The target is 2-amino-4-hydroxy-6-hydroxymethyldihydropteridine diphosphokinase from Anaerolineaceae, an enzyme of folate biosynthesis. Its binding site combines an exposed strand, the start of a helix and nearby loops. All structures and binding outcomes here are computed, and none has been measured experimentally.

Target sequence: MKHNIFLGIGTNLGDRLENLHKALQAIQRFADLKKVSSTYETEPWGYTEQPTFLNQVLAASTMRSPFEVLNSIKSIEGEIGRTPTFRYGPRIIDIDILFYDNILLEDARLILPHPHITERAFVMVPLDEIAPNYIHPALQLTIHELIKDMDTSGVKLFPTKSVEEDA

Starting design, a 79-residue minibinder: NKDDDKRVVRIKVNGNVEFEIETSDDEFEDELEFIIESVKEKIKKASEEKKPDYELLLEILEDILKEYRKEKEEKKKKQ

Structure prediction before any mutation:
């Protein structure tokens, strides 16, 4: 049975665009990509000198169950590398399951929808780009409705190609 | 054992089909197996409109059981 999923991808260490590219390629091993958002940049909080975060969200379909998807993304994070750091420190790659079909799941290893989606502009902005009309299964509001009152000023489109390069 | 080993699972599919279990880890596998069999029986009786929701619930429950068993086997190997 095919299932619709949304995944979030984030990175703030190393070659950030290459890390996103590697993650997208690896995700295709278990899922068919349907939509991939633009890349967005978020400044680190406070007075930290960390590199900026790059984030994408994607919609995909998979034959994998929720825990098989979880295991697959953990394997991908390991392949690309996840450097042990401070809780808010640099990361090579971080992949999250945002939604799996329209289910609500509470389990010791996995909570769906992801519990922090509506608290994270770097998730909501790219999610609104690719799925504004998707209805959050717990909140019963569309992504576009949920983002309206959110402060998204810290999330900016990251240019992946310039007009000069095309010329 | 009974100290802090409660396991909670809650699942809701499309607002139509839902499942909840809260039990000790000792009892979790047997309770989950019983519920899986109950869901299989519900699939046999379900309307065509609800059948896909029950089938998705079953798939998730079987996935949870598989991961629970894998976790137990990994703990045995680390002893």
């Amino acid at each position: 049975m095919k299932h619709n999923i949304f995944l979030g991808i984030g990175t703030n260490l190393g070659d950030r665009l290459e890390n996103l590219h590697k993650a997208l390629q690896a995700i295709q091993r278990f899922a068919d990509l349907k939509k991939v958002s633009s890349t967005y940049e978020t400044e680190p909080w406070g007075y930290t000198e960390q590199p900026t975060f790059l984030n994408q969200v994607l919609a995909a379909s998979t034959m994998r169950s929720p825990f098989e998807v979880l295991n697959s993304i953990k394997s991908i994070e390991g392949e690309i590398g996840r450097t042990p750091t401070f809780r808010y420190g640099p990361r090579i790659i971080d992949i999250d399951i945002l939604f799996y079909d329209n289910i609500l799941l509470e389990d010791a290893r996995l909570i769906l929808p992801h519990p922090h989606i509506t608290e994270r502009a770097f998730v909501m902005v790219p999610l609104d780009e690719i799925a504004p009309n998707y209805i959050h299964p717990a909140l019963q509001l569309t992504i576009h409705e949920l983002i309206k009152d959110m402060d998204t000023s810290g999330v900016k489109l990251f240019p992946t190609k310039s007009v000069e390069e095309d010329a | 054992n009974k100290d802090d080993d409660k396991r909670v699972v809650r699942i809701k599919v499309n607002g139509n089909v839902e499942f909840e279990i809260e039990t000790s880890d000792d009892e979790f596998e047997d309770e989950l197996e019983f519920i899986i069999e109950s869901v299989k029986e519900k699939i046999k009786k379900a309307s065509e409109e609800k059948k896909p929701d029950y089938e998705l619930l079953l798939e998730i429950l079987e996935d949870i059981l598989k991961e629970y068993r894998k976790e137990k086997e990994e703990k045995k190997k680390k002893q």

The binder's first strand pairs with target L104 and E106, while its second helix crosses target H3, I103 and S65 to E68. Each variant edits the working design, the best so far, and is compared with it. Residues belong to the binder unless marked as the target's.

## Variant 1

The interface after I64V+Y68H is plausibly more stable. On the second helix, I64 rests against target F67, whereas the smaller valine only grazes target F67 and D107. H68 loses the tyrosine's faint contact with target R109. These lighter contacts do not explain the gain. Both edits enter the working design.

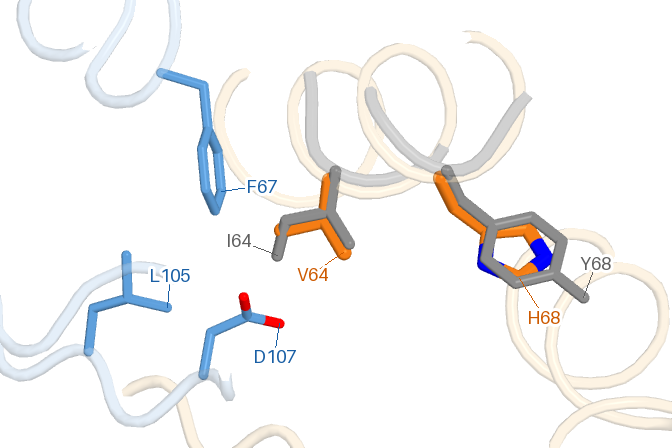
I64V+Y68H near target F67, L105 and D107, with old side chains gray, new ones orange and target residues blue. Here and below, any dashes link polar atoms that lie close in one sampled model; some don't hold up in repeat predictions, and the text doesn't count them.

## Variant 2

Assuming the binder acquires D63P+K66N, the complex is expected to be far less stable. D63 hydrogen-bonds to target S65 and the backbone of target F67, and K66 forms a salt bridge with target E68. Neither replacement holds a contact, and E67 loses its hold on target F67 and N71. Proline probably also distorts the helix. Both edits are dropped.

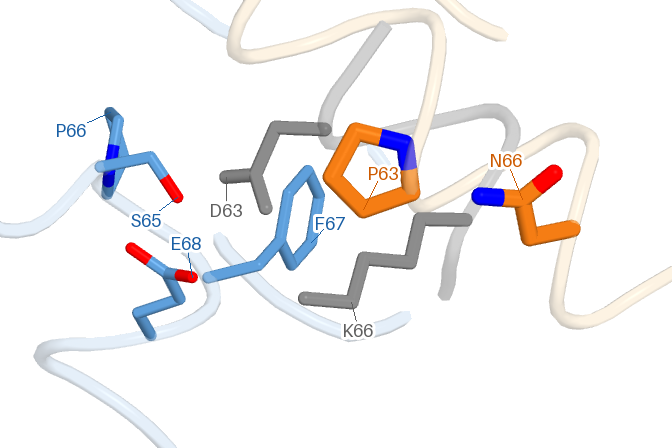
D63P+K66N beside target S65, P66, F67 and E68.

## Variant 3

In this binder, R10V+L56Y+D63I is predicted to reduce binding sharply. The binder cannot be placed reliably, so its new contacts are unknown. The edits remove the charge that pairs with target E106, enlarge the side chain against target D101 and I103, and eliminate the hydrogen-bonding carboxylate at 63. Any could contribute, and none is kept.

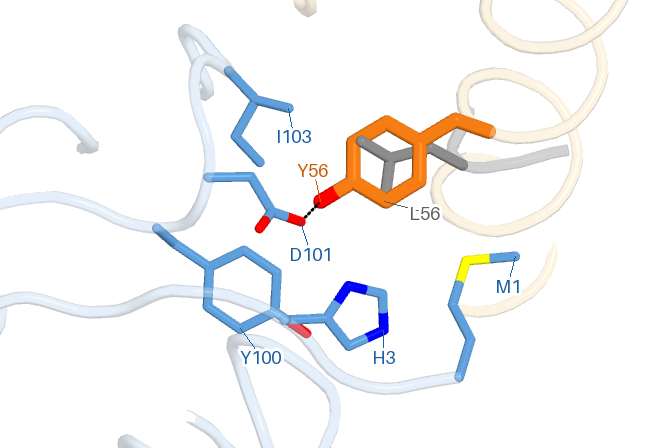
L56Y among target M1, H3, Y100, D101 and I103.

## Variant 4

The interface after N14S+D63S is plausibly less stable. Loop residue 14 loses a marginal contact with target N102. S63 still touches target F67 but lacks the aspartate's hydrogen bonds. The helix seems to shift: L56 leaves target D101 and I103 for target H3, E59 meets target S65, and the K66 salt bridge breaks. The working design stands.

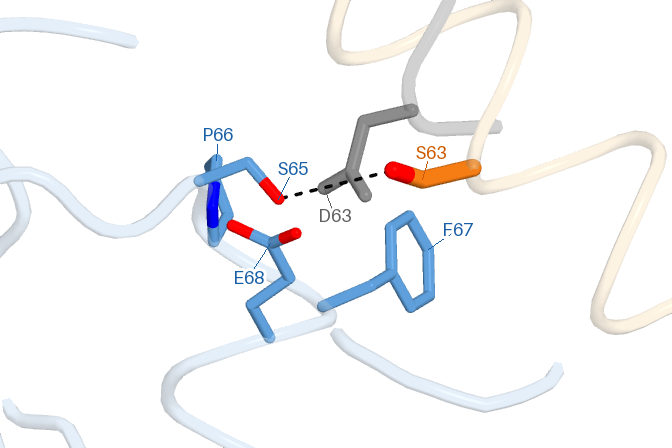
D63S facing target S65 through E68.

## Variant 5

With R10P+E59D+E71K, the complex is expected to be far less stable, and no reliable binding mode emerges. Proline lacks the amide hydrogen used in strand pairing, which may disrupt the link to target E106. D59 shortens the side chain that reaches target H3, and K71 reverses a charge paired with target R109. All are discarded, their separate effects unresolved.

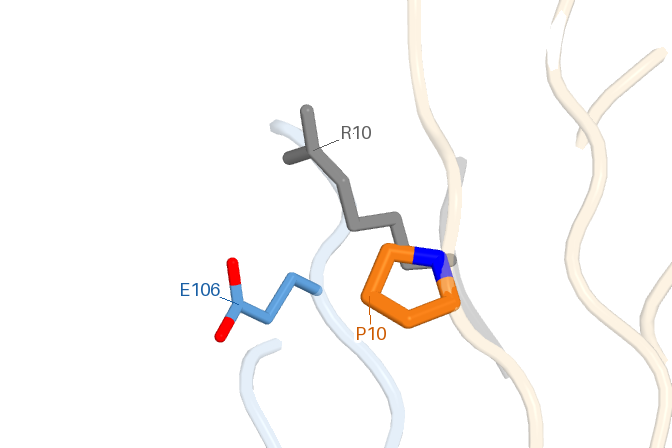
R10P opposite target E106.

## Variant 6

I11L+L56M reduces predicted binding. L11 keeps the isoleucine's contact with target L105 and adds target I103, while M56 retains target D101 but exchanges target I103 for target M1. Both positions stay hydrophobic, so shape may matter: leucine favors strands less than isoleucine, and methionine is more flexible than leucine. Neither edit is kept.

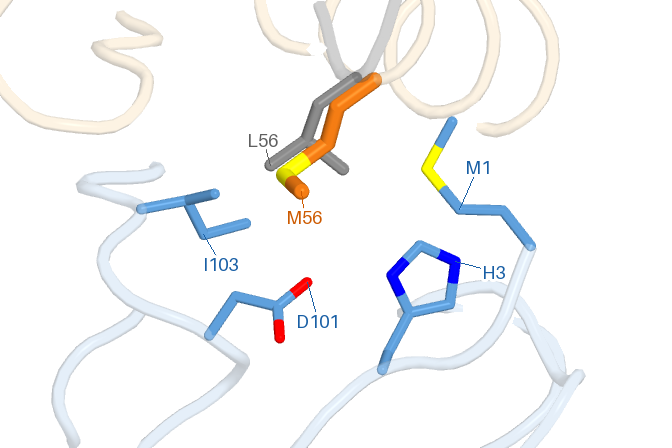
L56M near target M1, H3, D101 and I103.

## Variant 7

The interface after K12F+E71L is plausibly about as stable as before. F12 preserves the lysine's backbone hydrogen bond and packing with target L104, as suits a pairing made through the main chain. L71 lies against target R109 in place of a salt bridge, and L56 loses target D101. The working design is unchanged.

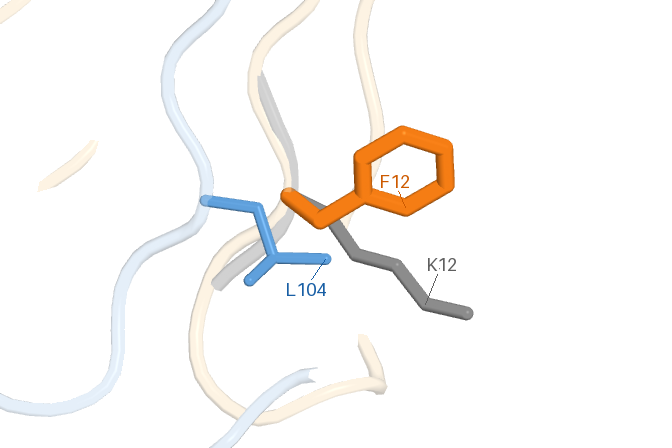
K12F alongside target L104.

## Variant 8

Assuming the binder acquires K12T+D63S+K66G, the complex is predicted to be less stable. T12 maintains the pairing with target L104, so the cost probably lies in the helix. S63 touches target F67 without hydrogen bonding, and G66 gives up the salt bridge to target E68 and may loosen the helix. The set is dropped.

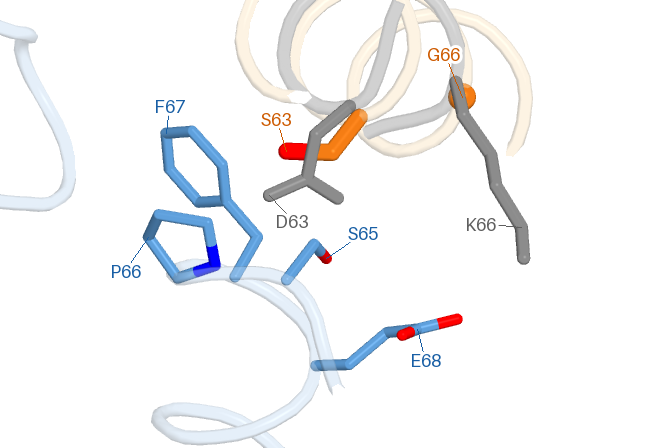
D63S+K66G next to target S65, F67 and E68.

## Variant 9

In this binder, K12T+I60V+E67A boosts predicted binding. Threonine, which favors strands, again pairs with target L104. V60 keeps the contact with target I103 and also touches target P66. A67 stays against target F67, trading the glutamate's hydrogen bond with target N71 for one from its backbone to target R109. Smaller side chains may let the helix settle closer, though no edit is isolated. All three are carried forward.

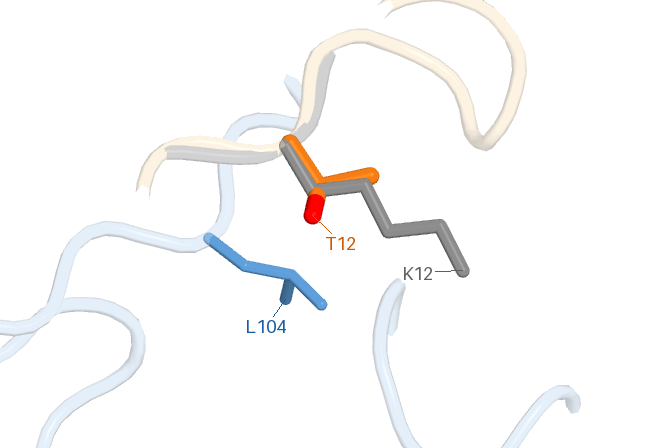
K12T alongside target L104.

## Variant 10

The interface after F19V+K70I is plausibly more stable. Position 19, in the second strand, has no lasting target contact before or after, and I70 loses the lysine's glancing contact with target N71. The contacts offer no explanation, although the binder's own fold may benefit. Both edits join the working design.

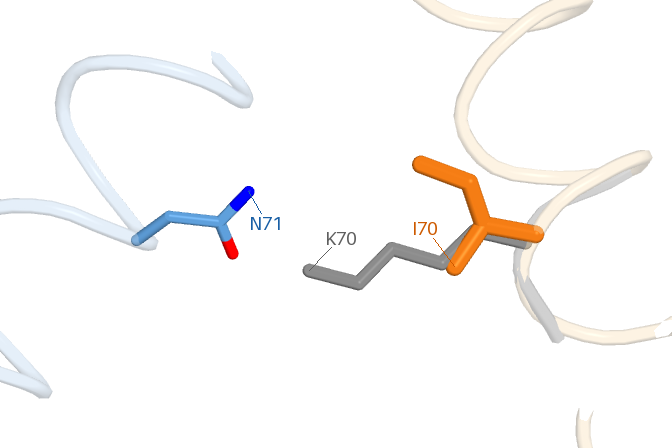
K70I near target N71.

## Variant 11

With R7L+E59D, the complex is expected to be less stable. L7 removes a positive charge from beside target R109, which should relieve repulsion. However, D59, one methylene shorter than glutamate, loses the hydrogen bond to target H3, and this is the likelier cause. Neither edit is retained.

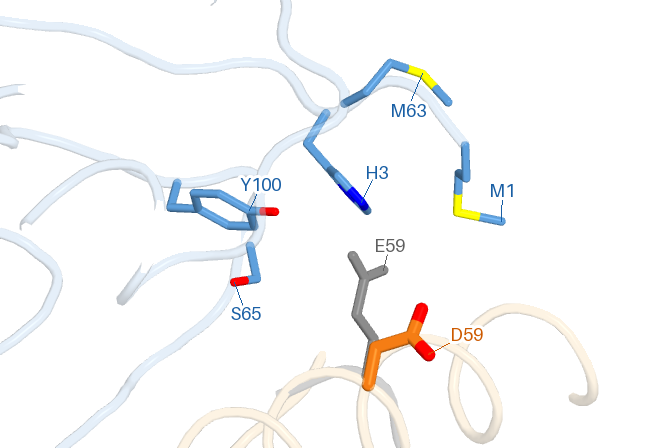
E59D near target H3, M63 and S65.

## Variant 12

R10Y+T12A+E59Y leaves predicted binding essentially unaltered. Y10 loses the salt bridge with target E106 but keeps the backbone pairing and adds contact with target L104, with which A12 still pairs. Y59 replaces the hydrogen bond to target H3 with packing against target H3 and S65, and hydrogen-bonds to the backbone of target M63 and S65. R7 no longer lies near target R109. Gains and losses may cancel, and the edits are not adopted.

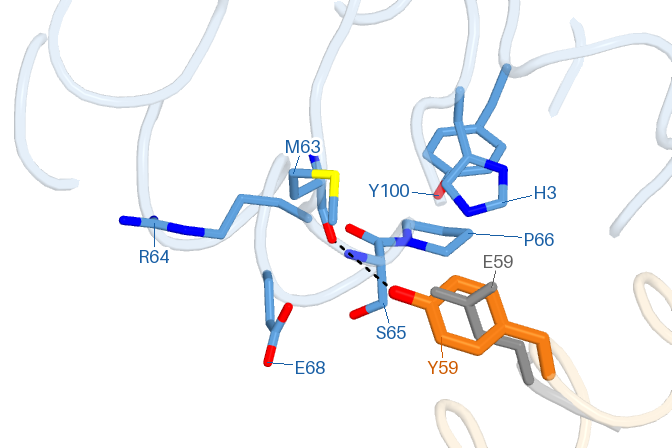
E59Y among target H3, M63, R64 and S65.

## Variant 13

The interface after E41K+D63S is plausibly about as stable as before. Position 41, on the first helix, stays clear of the target. Here S63 packs less than aspartate but preserves the hydrogen bonds to target S65 and the F67 backbone, unlike in variants 4 and 8. Those bonds may therefore matter more than the charge. The working design stands.

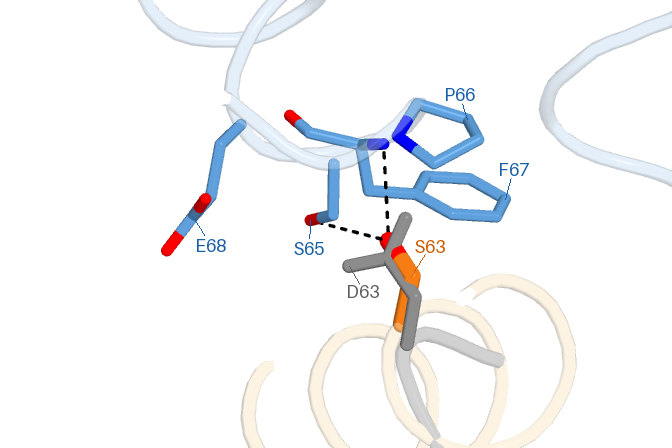
D63S facing target S65, P66 and F67.

## Variant 14

Assuming the binder acquires R7H+E59D+A67D, the complex is expected to be less stable. H7 removes the like charge near target R109, and D59 again misses target H3. D67 still touches target F67 and swaps the alanine's backbone hydrogen bond for a salt bridge with target R109, which E71 also rests against. However, D67 approaches the negative target D107. That repulsion and the shortened residue 59 may outweigh the new bridge. The edits are dropped.

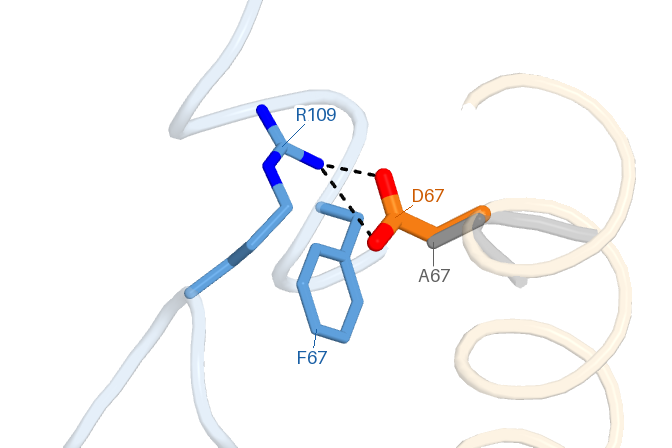
A67D beside target F67 and R109.

## Variant 15

In this binder, I21L+K50L makes little difference to predicted binding. Neither position, in the second strand and second helix respectively, holds a target contact before or after, consistent with the neutral result. Neither edit is carried forward.

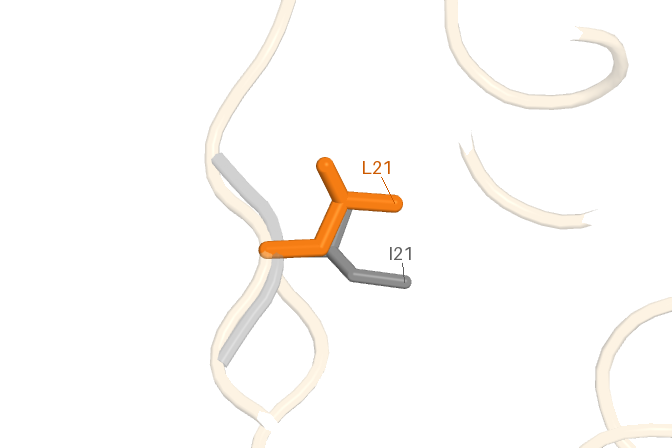
I21L, with no target residue close enough to draw.

## Final design

The best design is variant 10, carrying K12T+F19V+I60V+I64V+E67A+Y68H+K70I. It is predicted to bind far better than the starting design, with a confidently modelled interface.

Final sequence: NKDDDKRVVRITVNGNVEVEIETSDDEFEDELEFIIESVKEKIKKASEEKKPDYELLLEVLEDVLKAHRIEKEEKKKKQ

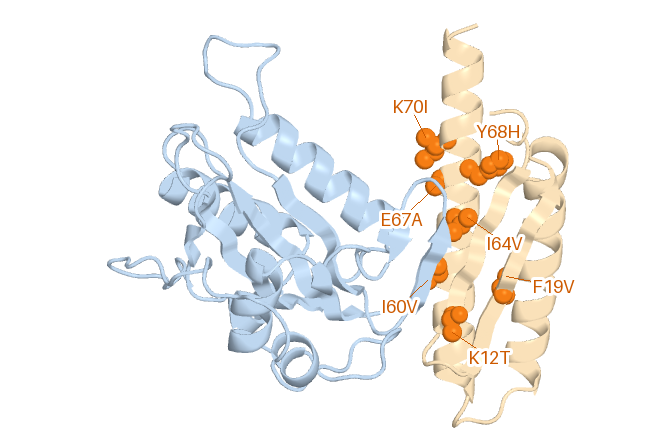
The final complex, with the target pale blue, the binder pale orange and side chains that differ from the start as orange spheres.

The predictions favor a strand that pairs through positions 10 and 12 with target E106 and L104, with I11 against target L105. Position 12 accepts varied side chains, and position 10 accepts arginine or tyrosine in the combinations tried.

On the helix, they favor L56 and V60 against target I103, and compact residues at 64 and 67 near target F67. Position 59 appears to need enough length to reach target H3, as glutamate and tyrosine have. Position 63 appears to need hydrogen bonds to target S65 and the F67 backbone, which aspartate makes more consistently than serine. K66 and E71 complement the charges of target E68 and R109, though leucine seems tolerated at 71.

The predictions disfavor variants with proline in the paired strand or contact helix, aspartate at 59, a nonpolar residue at 63, or loss of K66. Because every variant combines edits, these preferences remain inferences.